Mutating a minibinder against a Bacteroidota Prevent-host-death protein

Target, a Prevent-host-death protein from Bacteroidota, possibly one domain of it: MNILEVTSREFRENQKAYFEIVDQGDRVIIKRGKKHSYLLMPIEPKEYKISEGMELKINDAIKEAAEGKTINVKTKERLDELLKSL

Starting binder, 84 residues in three helices: SKEEFKKELKEAGEILDSLSKEFEKGKGSESYMDLLRYAKALLEAVMKEIKEGESFSESNAEKIKIIRGIKSILINELIRLKKQ

The site is largely hydrophobic. Binder helix 1 lies along the target between V73 and L83, helix 2 covers target Y48, I50, M54 and I58, and helix 3 reaches from target K57 to L86. All structures and outcomes here come from computational prediction and assessment of the interface, not measurement. Each candidate mutates the incumbent, the best binder so far, and replaces it only by outperforming it.

If E to Q at position 11 and S to A at position 18 are made, binding is likely to be comparable. In helix 1, Q11 loses a hydrogen bond to the target's K76 backbone, while A18 takes over from E14 in packing against that lysine.

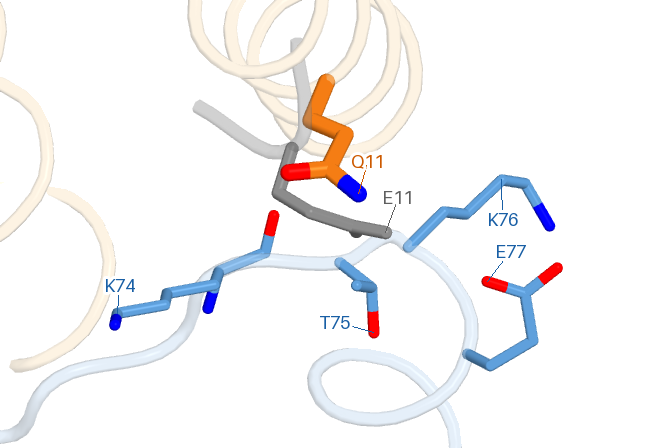
E to Q at position 11 near target K74 to E77, with the old side chain gray, the new orange and target residues blue. Each close-up shows one of several predicted models, with close polar atoms joined by dashes; the discussion ignores those that don't recur across predictions.

L to A at position 35 seems to enhance predicted affinity, making a new incumbent. The helix 2 leucine touches target I50, M54 and I58, whereas alanine reaches only M54. However, binder S31 gains a hydrogen bond to target S51, and binder I73 meets target M54. The smaller side chain may let its neighbours settle closer.

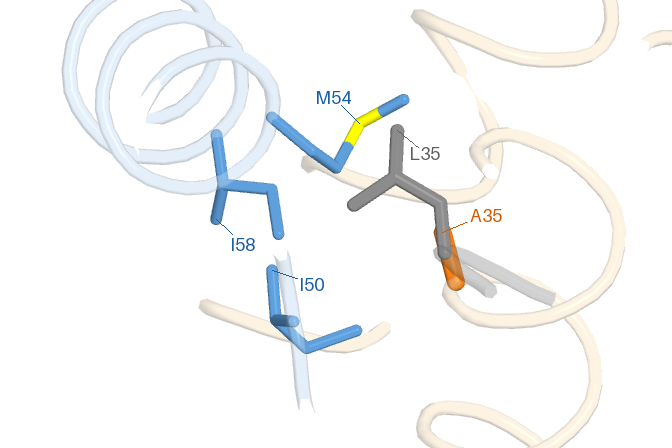
L to A at position 35, with target I50, M54 and I58.

All told, the candidate with E to Q at position 14, S to D at 31, S to Q at 72 and N to K at 76 is predicted to bind more strongly and becomes the incumbent. Where the old helix 3 residues only graze the target, Q72 packs against target T70 and I71 and hydrogen bonds to the I71 backbone, while binder K76 meets I71 and forms a salt bridge with target E64. Positions 14 and 31 keep their contacts, so the longer helix 3 side chains are plausible contributors, though neither is tested alone.

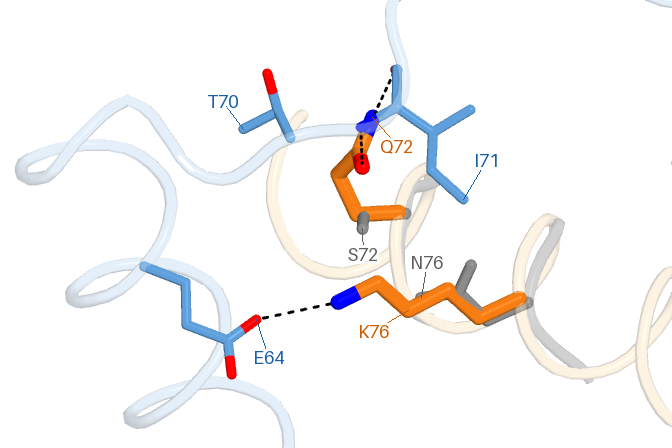
S to Q at position 72 and N to K at 76, with target E64, T70 and I71.

Under I to P at position 50, interaction is expected to be strongly disfavoured. This binder isoleucine has no stable target contact, yet the candidate cannot be placed reliably. Proline, lacking a backbone NH, probably disrupts helix 2.

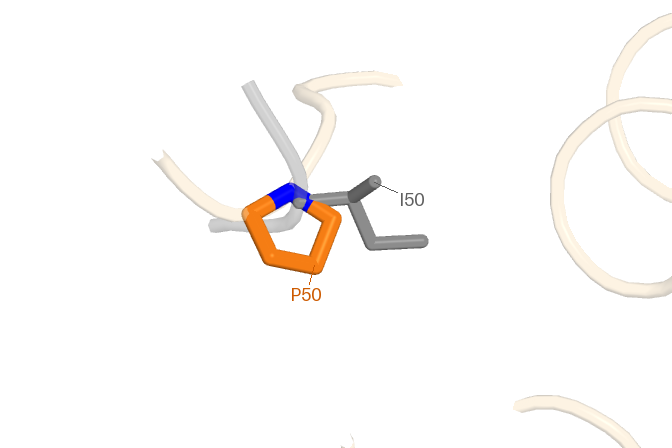
I to P at position 50, laid onto the incumbent's pose.

In silico, affinity declines sharply with E to Q at position 11, A to G at 35, Y to D at 38 and I to M at 70. G35 loses target M54, D38 loses target Y48, and binder D31 loses its hydrogen bond, although M70 extends from target I58 to I50 and M54. Stripping hydrophobic surface from helix 2 may be responsible.

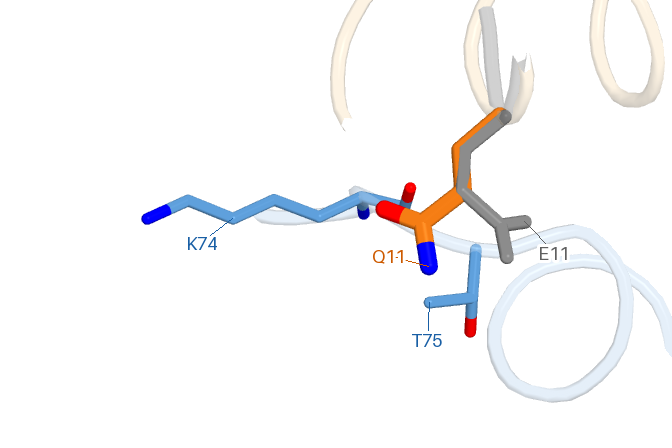
E to Q at position 11 near target K74 and T75, with the old binder laid onto the new pose.

Binding-wise, the candidate with E to Q at position 11 and D to E at 31 is modelled as about unchanged. Q11 stays against target T75 and removes a negative charge near target E77, while E31 adds contact with target M54, without evident net benefit.

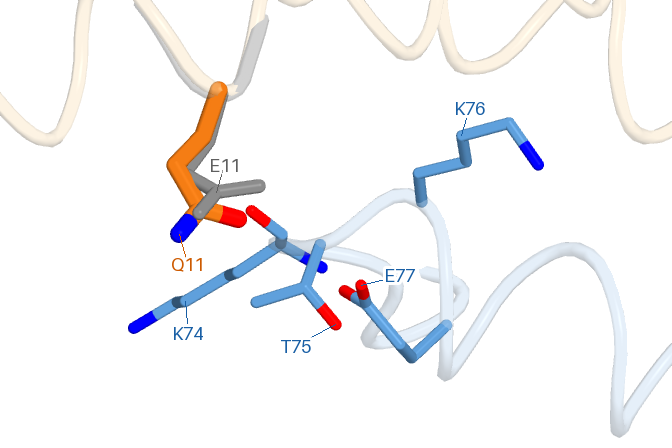
E to Q at position 11, with target K74 to E77.

If D to E at position 31 is made alone, binding is likely to be comparable. Glutamate keeps the bond to target S51 and reaches target M54, both packing there and hydrogen bonding to its backbone. The extra contacts apparently add little, and D31 stays.

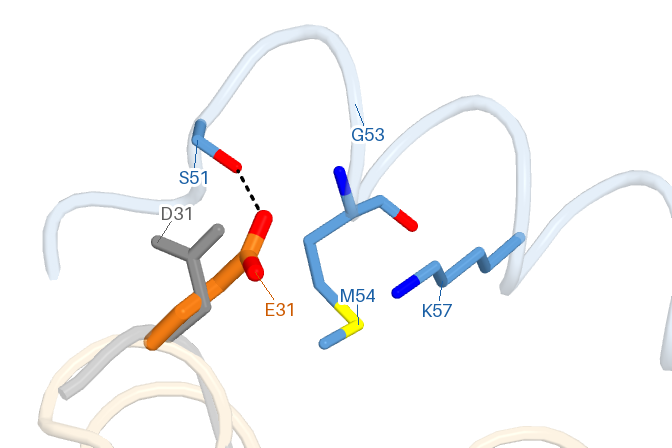
D to E at position 31, with target S51, G53, M54 and K57.

G to A at position 69 with K to Q at 83 seems to enhance computed affinity, and both carry forward. A69 rests on target A61, which glycine only skims, while position 83 stays marginal to target L86. Binder E11 regains its bond to the target's K76 backbone, and binder K65 leaves target I62. The added methyl may fill a small gap and steady helix 3, though its effect is not isolated.

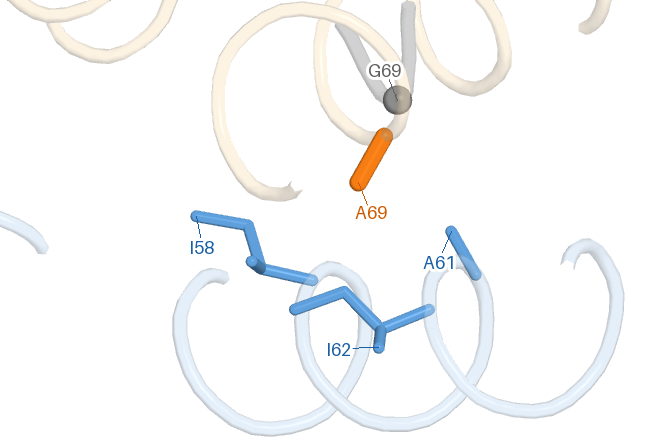
G to A at position 69, with target I58, A61 and I62.

All told, the candidate with G to A at position 28 and K to E at 51 is predicted to bind much as before. Neither the loop position 28 nor position 51 in helix 2 engages the target, before or after. Binder E22 loses target L83 at no apparent cost.

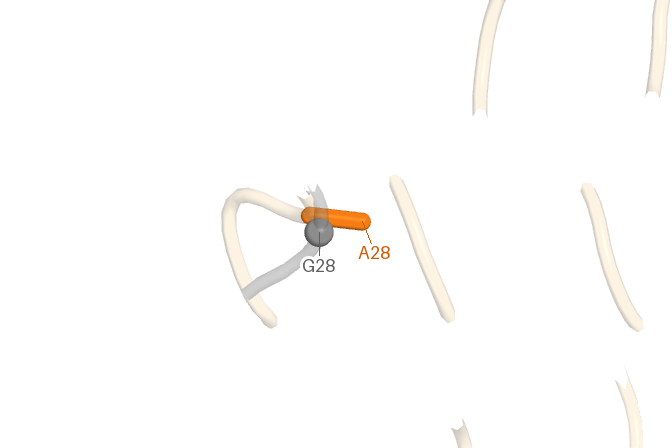
G to A at position 28 of the binder.

With E to Q at position 11 and D to E at 31 retried on this incumbent, interaction is expected to be essentially unaffected. One hydrogen bond to the target backbone is lost, at K76, and another gained, at M54.

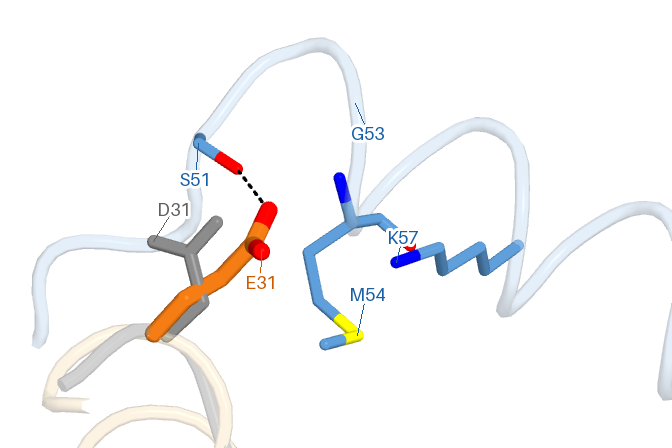
D to E at position 31, beside target S51, G53, M54 and K57.

In silico, affinity falls far below the incumbent's with Y to H at position 32, L to K at 42, I to L at 66 and A to E at 69. No dependable complex emerges, so the new contacts are unknown. In the incumbent, Y32 engages target M54 and K57, and A69 faces target A61. Crowding a charge into that nonpolar spot is one possible cause, and K42 could also unsettle the binder's fold.

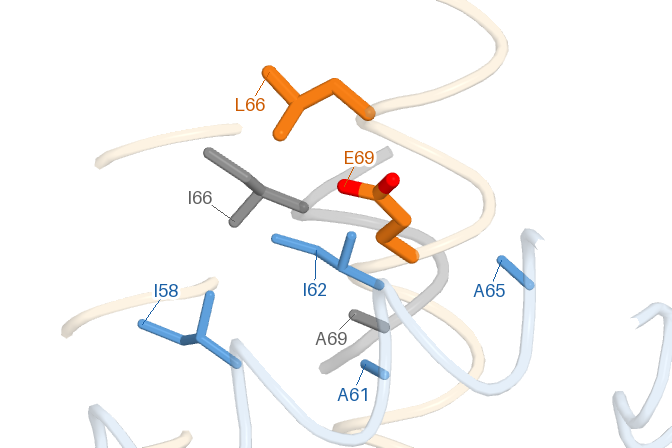
A to E at position 69 and I to L at 66, with target I58, A61, I62 and A65.

Binding-wise, the candidate with S to V at position 18, L to M at 19, I to K at 66 and A to S at 69 is modelled as impaired. V18 sits more firmly against target K76 and L79, M19 keeps target L79, and S69 keeps target A61, but K66 gives up light contact with target I58 and I62. The contacts explain little; added polarity beside this hydrophobic patch may be the cost.

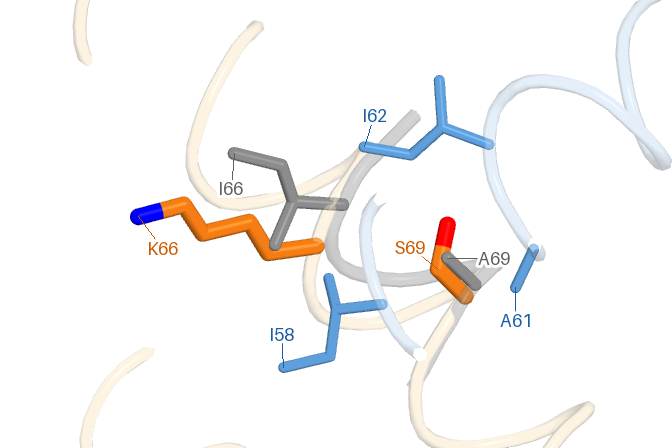
A to S at position 69 and I to K at 66, with target I58, A61 and I62.

If Q to N at position 72 and K to N at 76 are made, binding is likely to be poorer. The hydrogen bond to the target's I71 backbone, the salt bridge to target E64 and most packing around I71 disappear. Asparagine appears too short to bridge these gaps.

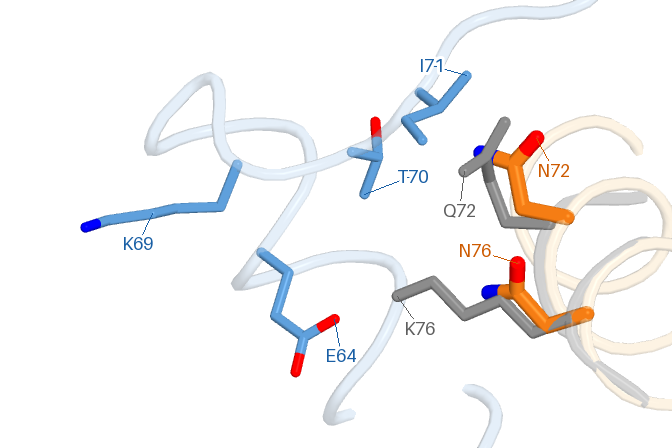
Q to N at position 72 and K to N at 76, with target E64, K69, T70 and I71.

Together, E to Q at position 11, E to P at 58, I to V at 73 and K to N at 76 seem to diminish predicted affinity. Q11 preserves its contacts. Binder V73 keeps target M54 and K57 but loses I58 and A61, and N76 forfeits the salt bridge. P58, off the interface, may also strain helix 3.

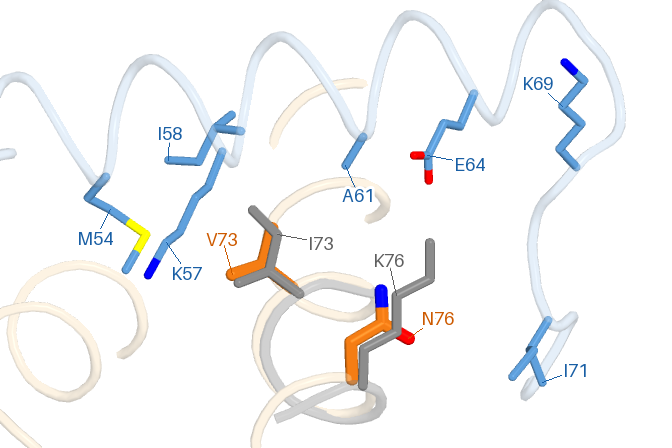
I to V at position 73 and K to N at 76, with target residues including I58, A61, E64 and I71.

All told, the candidate with I to V at position 15, E to R at 22, Q to G at 72 and I to M at 79 is predicted to bind more weakly. V15 loses target V73 and K74, and G72 loses target T70 and I71. These losses may outweigh R22's new salt bridge with target D80 and M79's added contact with target L82.

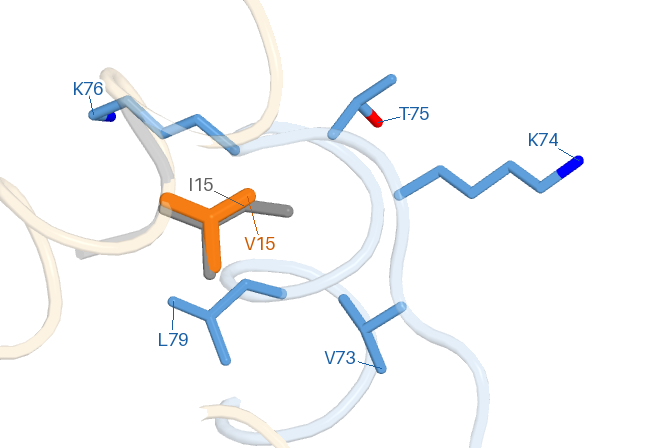
I to V at position 15, with target V73 to K76 and L79.

Under A to S at position 41, interaction is expected to be largely unaffected. Either small side chain on helix 2 lies against target Y48, so the hydroxyl seems tolerated.

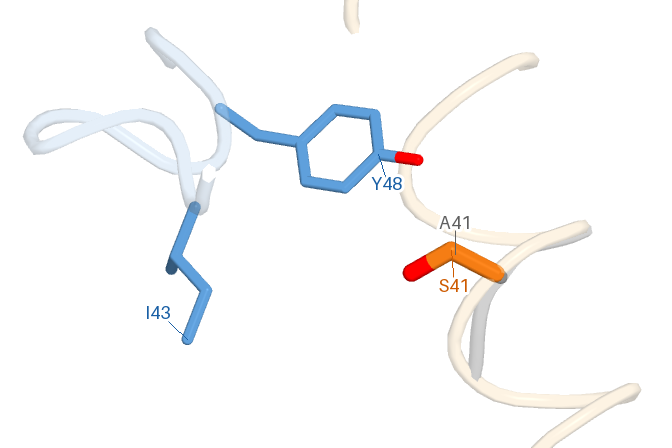
A to S at position 41, with target I43 and Y48.

In silico, affinity with N to Q at position 60 is on par with the incumbent's. Neither amide makes lasting contact with the target from this part of helix 3.

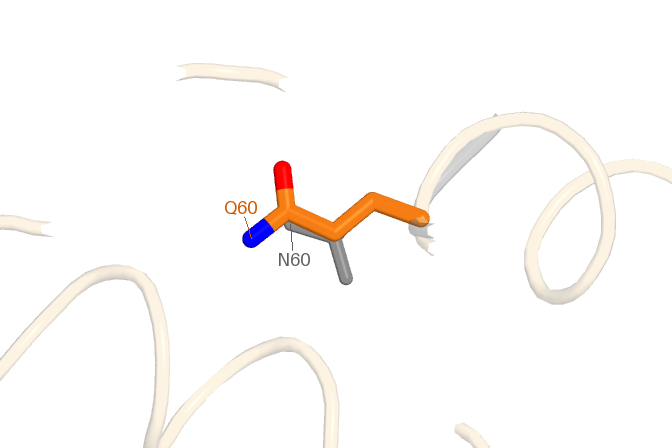
N to Q at position 60 of the binder.

Binding-wise, the candidate with A to Q at position 35, A to Q at 69, I to L at 70 and Q to V at 72 is modelled as severely impaired. Its placement is too uncertain to read contacts. The glutamines may crowd target M54 and A61, where alanines fit, and valine's side chain cannot hydrogen bond to the target's I71 backbone.

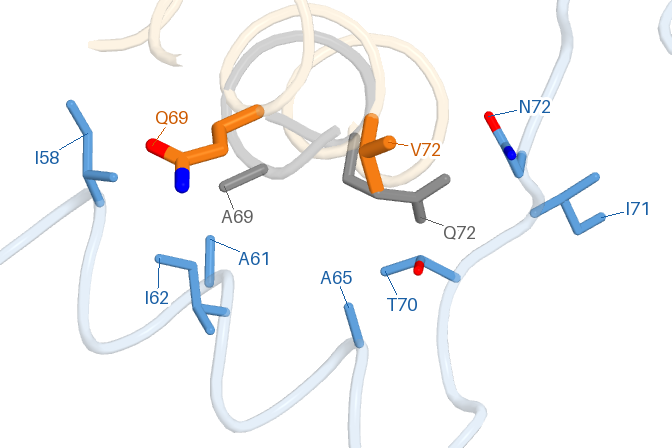
Q to V at position 72 and A to Q at 69, with target residues including A61, I62, T70 and I71.

The best design overall carries Q14, D31, A35, A69, Q72, K76 and Q83, and is confidently modelled, with far better predicted binding than the start: SKEEFKKELKEAGQILDSLSKEFEKGKGSEDYMDALRYAKALLEAVMKEIKEGESFSESNAEKIKIIRAIKQILIKELIRLKQQ

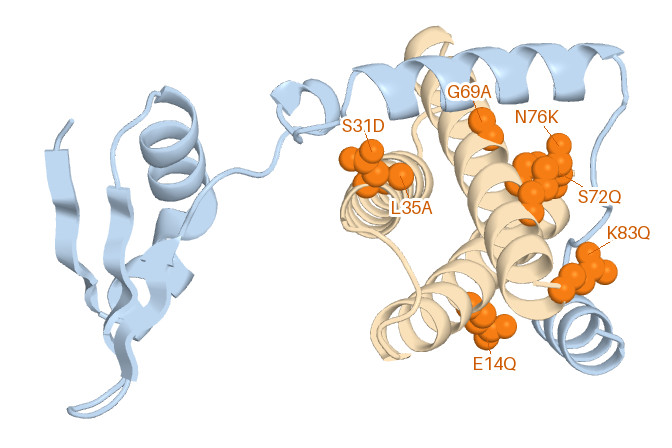
The final complex, with the target pale blue, the binder pale orange and side chains that differ from the start as orange spheres.

The predictions favour a hydrophobic face with small residues at its close approaches: binder A35 against target M54 and, less certainly, A69 against target A61. Larger binder side chains surround them, with Y32 on target M54, Y38 on target Y48 and I50, I70 and I73 on target I58, and I15 and I75 on target V73. Binder L19, L78 and I79 cover the target's C-terminal leucines. Long polar side chains appear preferred at binder positions 72 and 76, glutamine to reach the target's I71 backbone and lysine to pair with target E64.

Binder positions 11, 31, 41 and 60 tolerate conservative changes. The predictions argue against proline within a helix and, on the evidence of combined mutations, against bulky or polar residues at 35 and 69 and shorter side chains at 15, 38, 72, 73 and 76.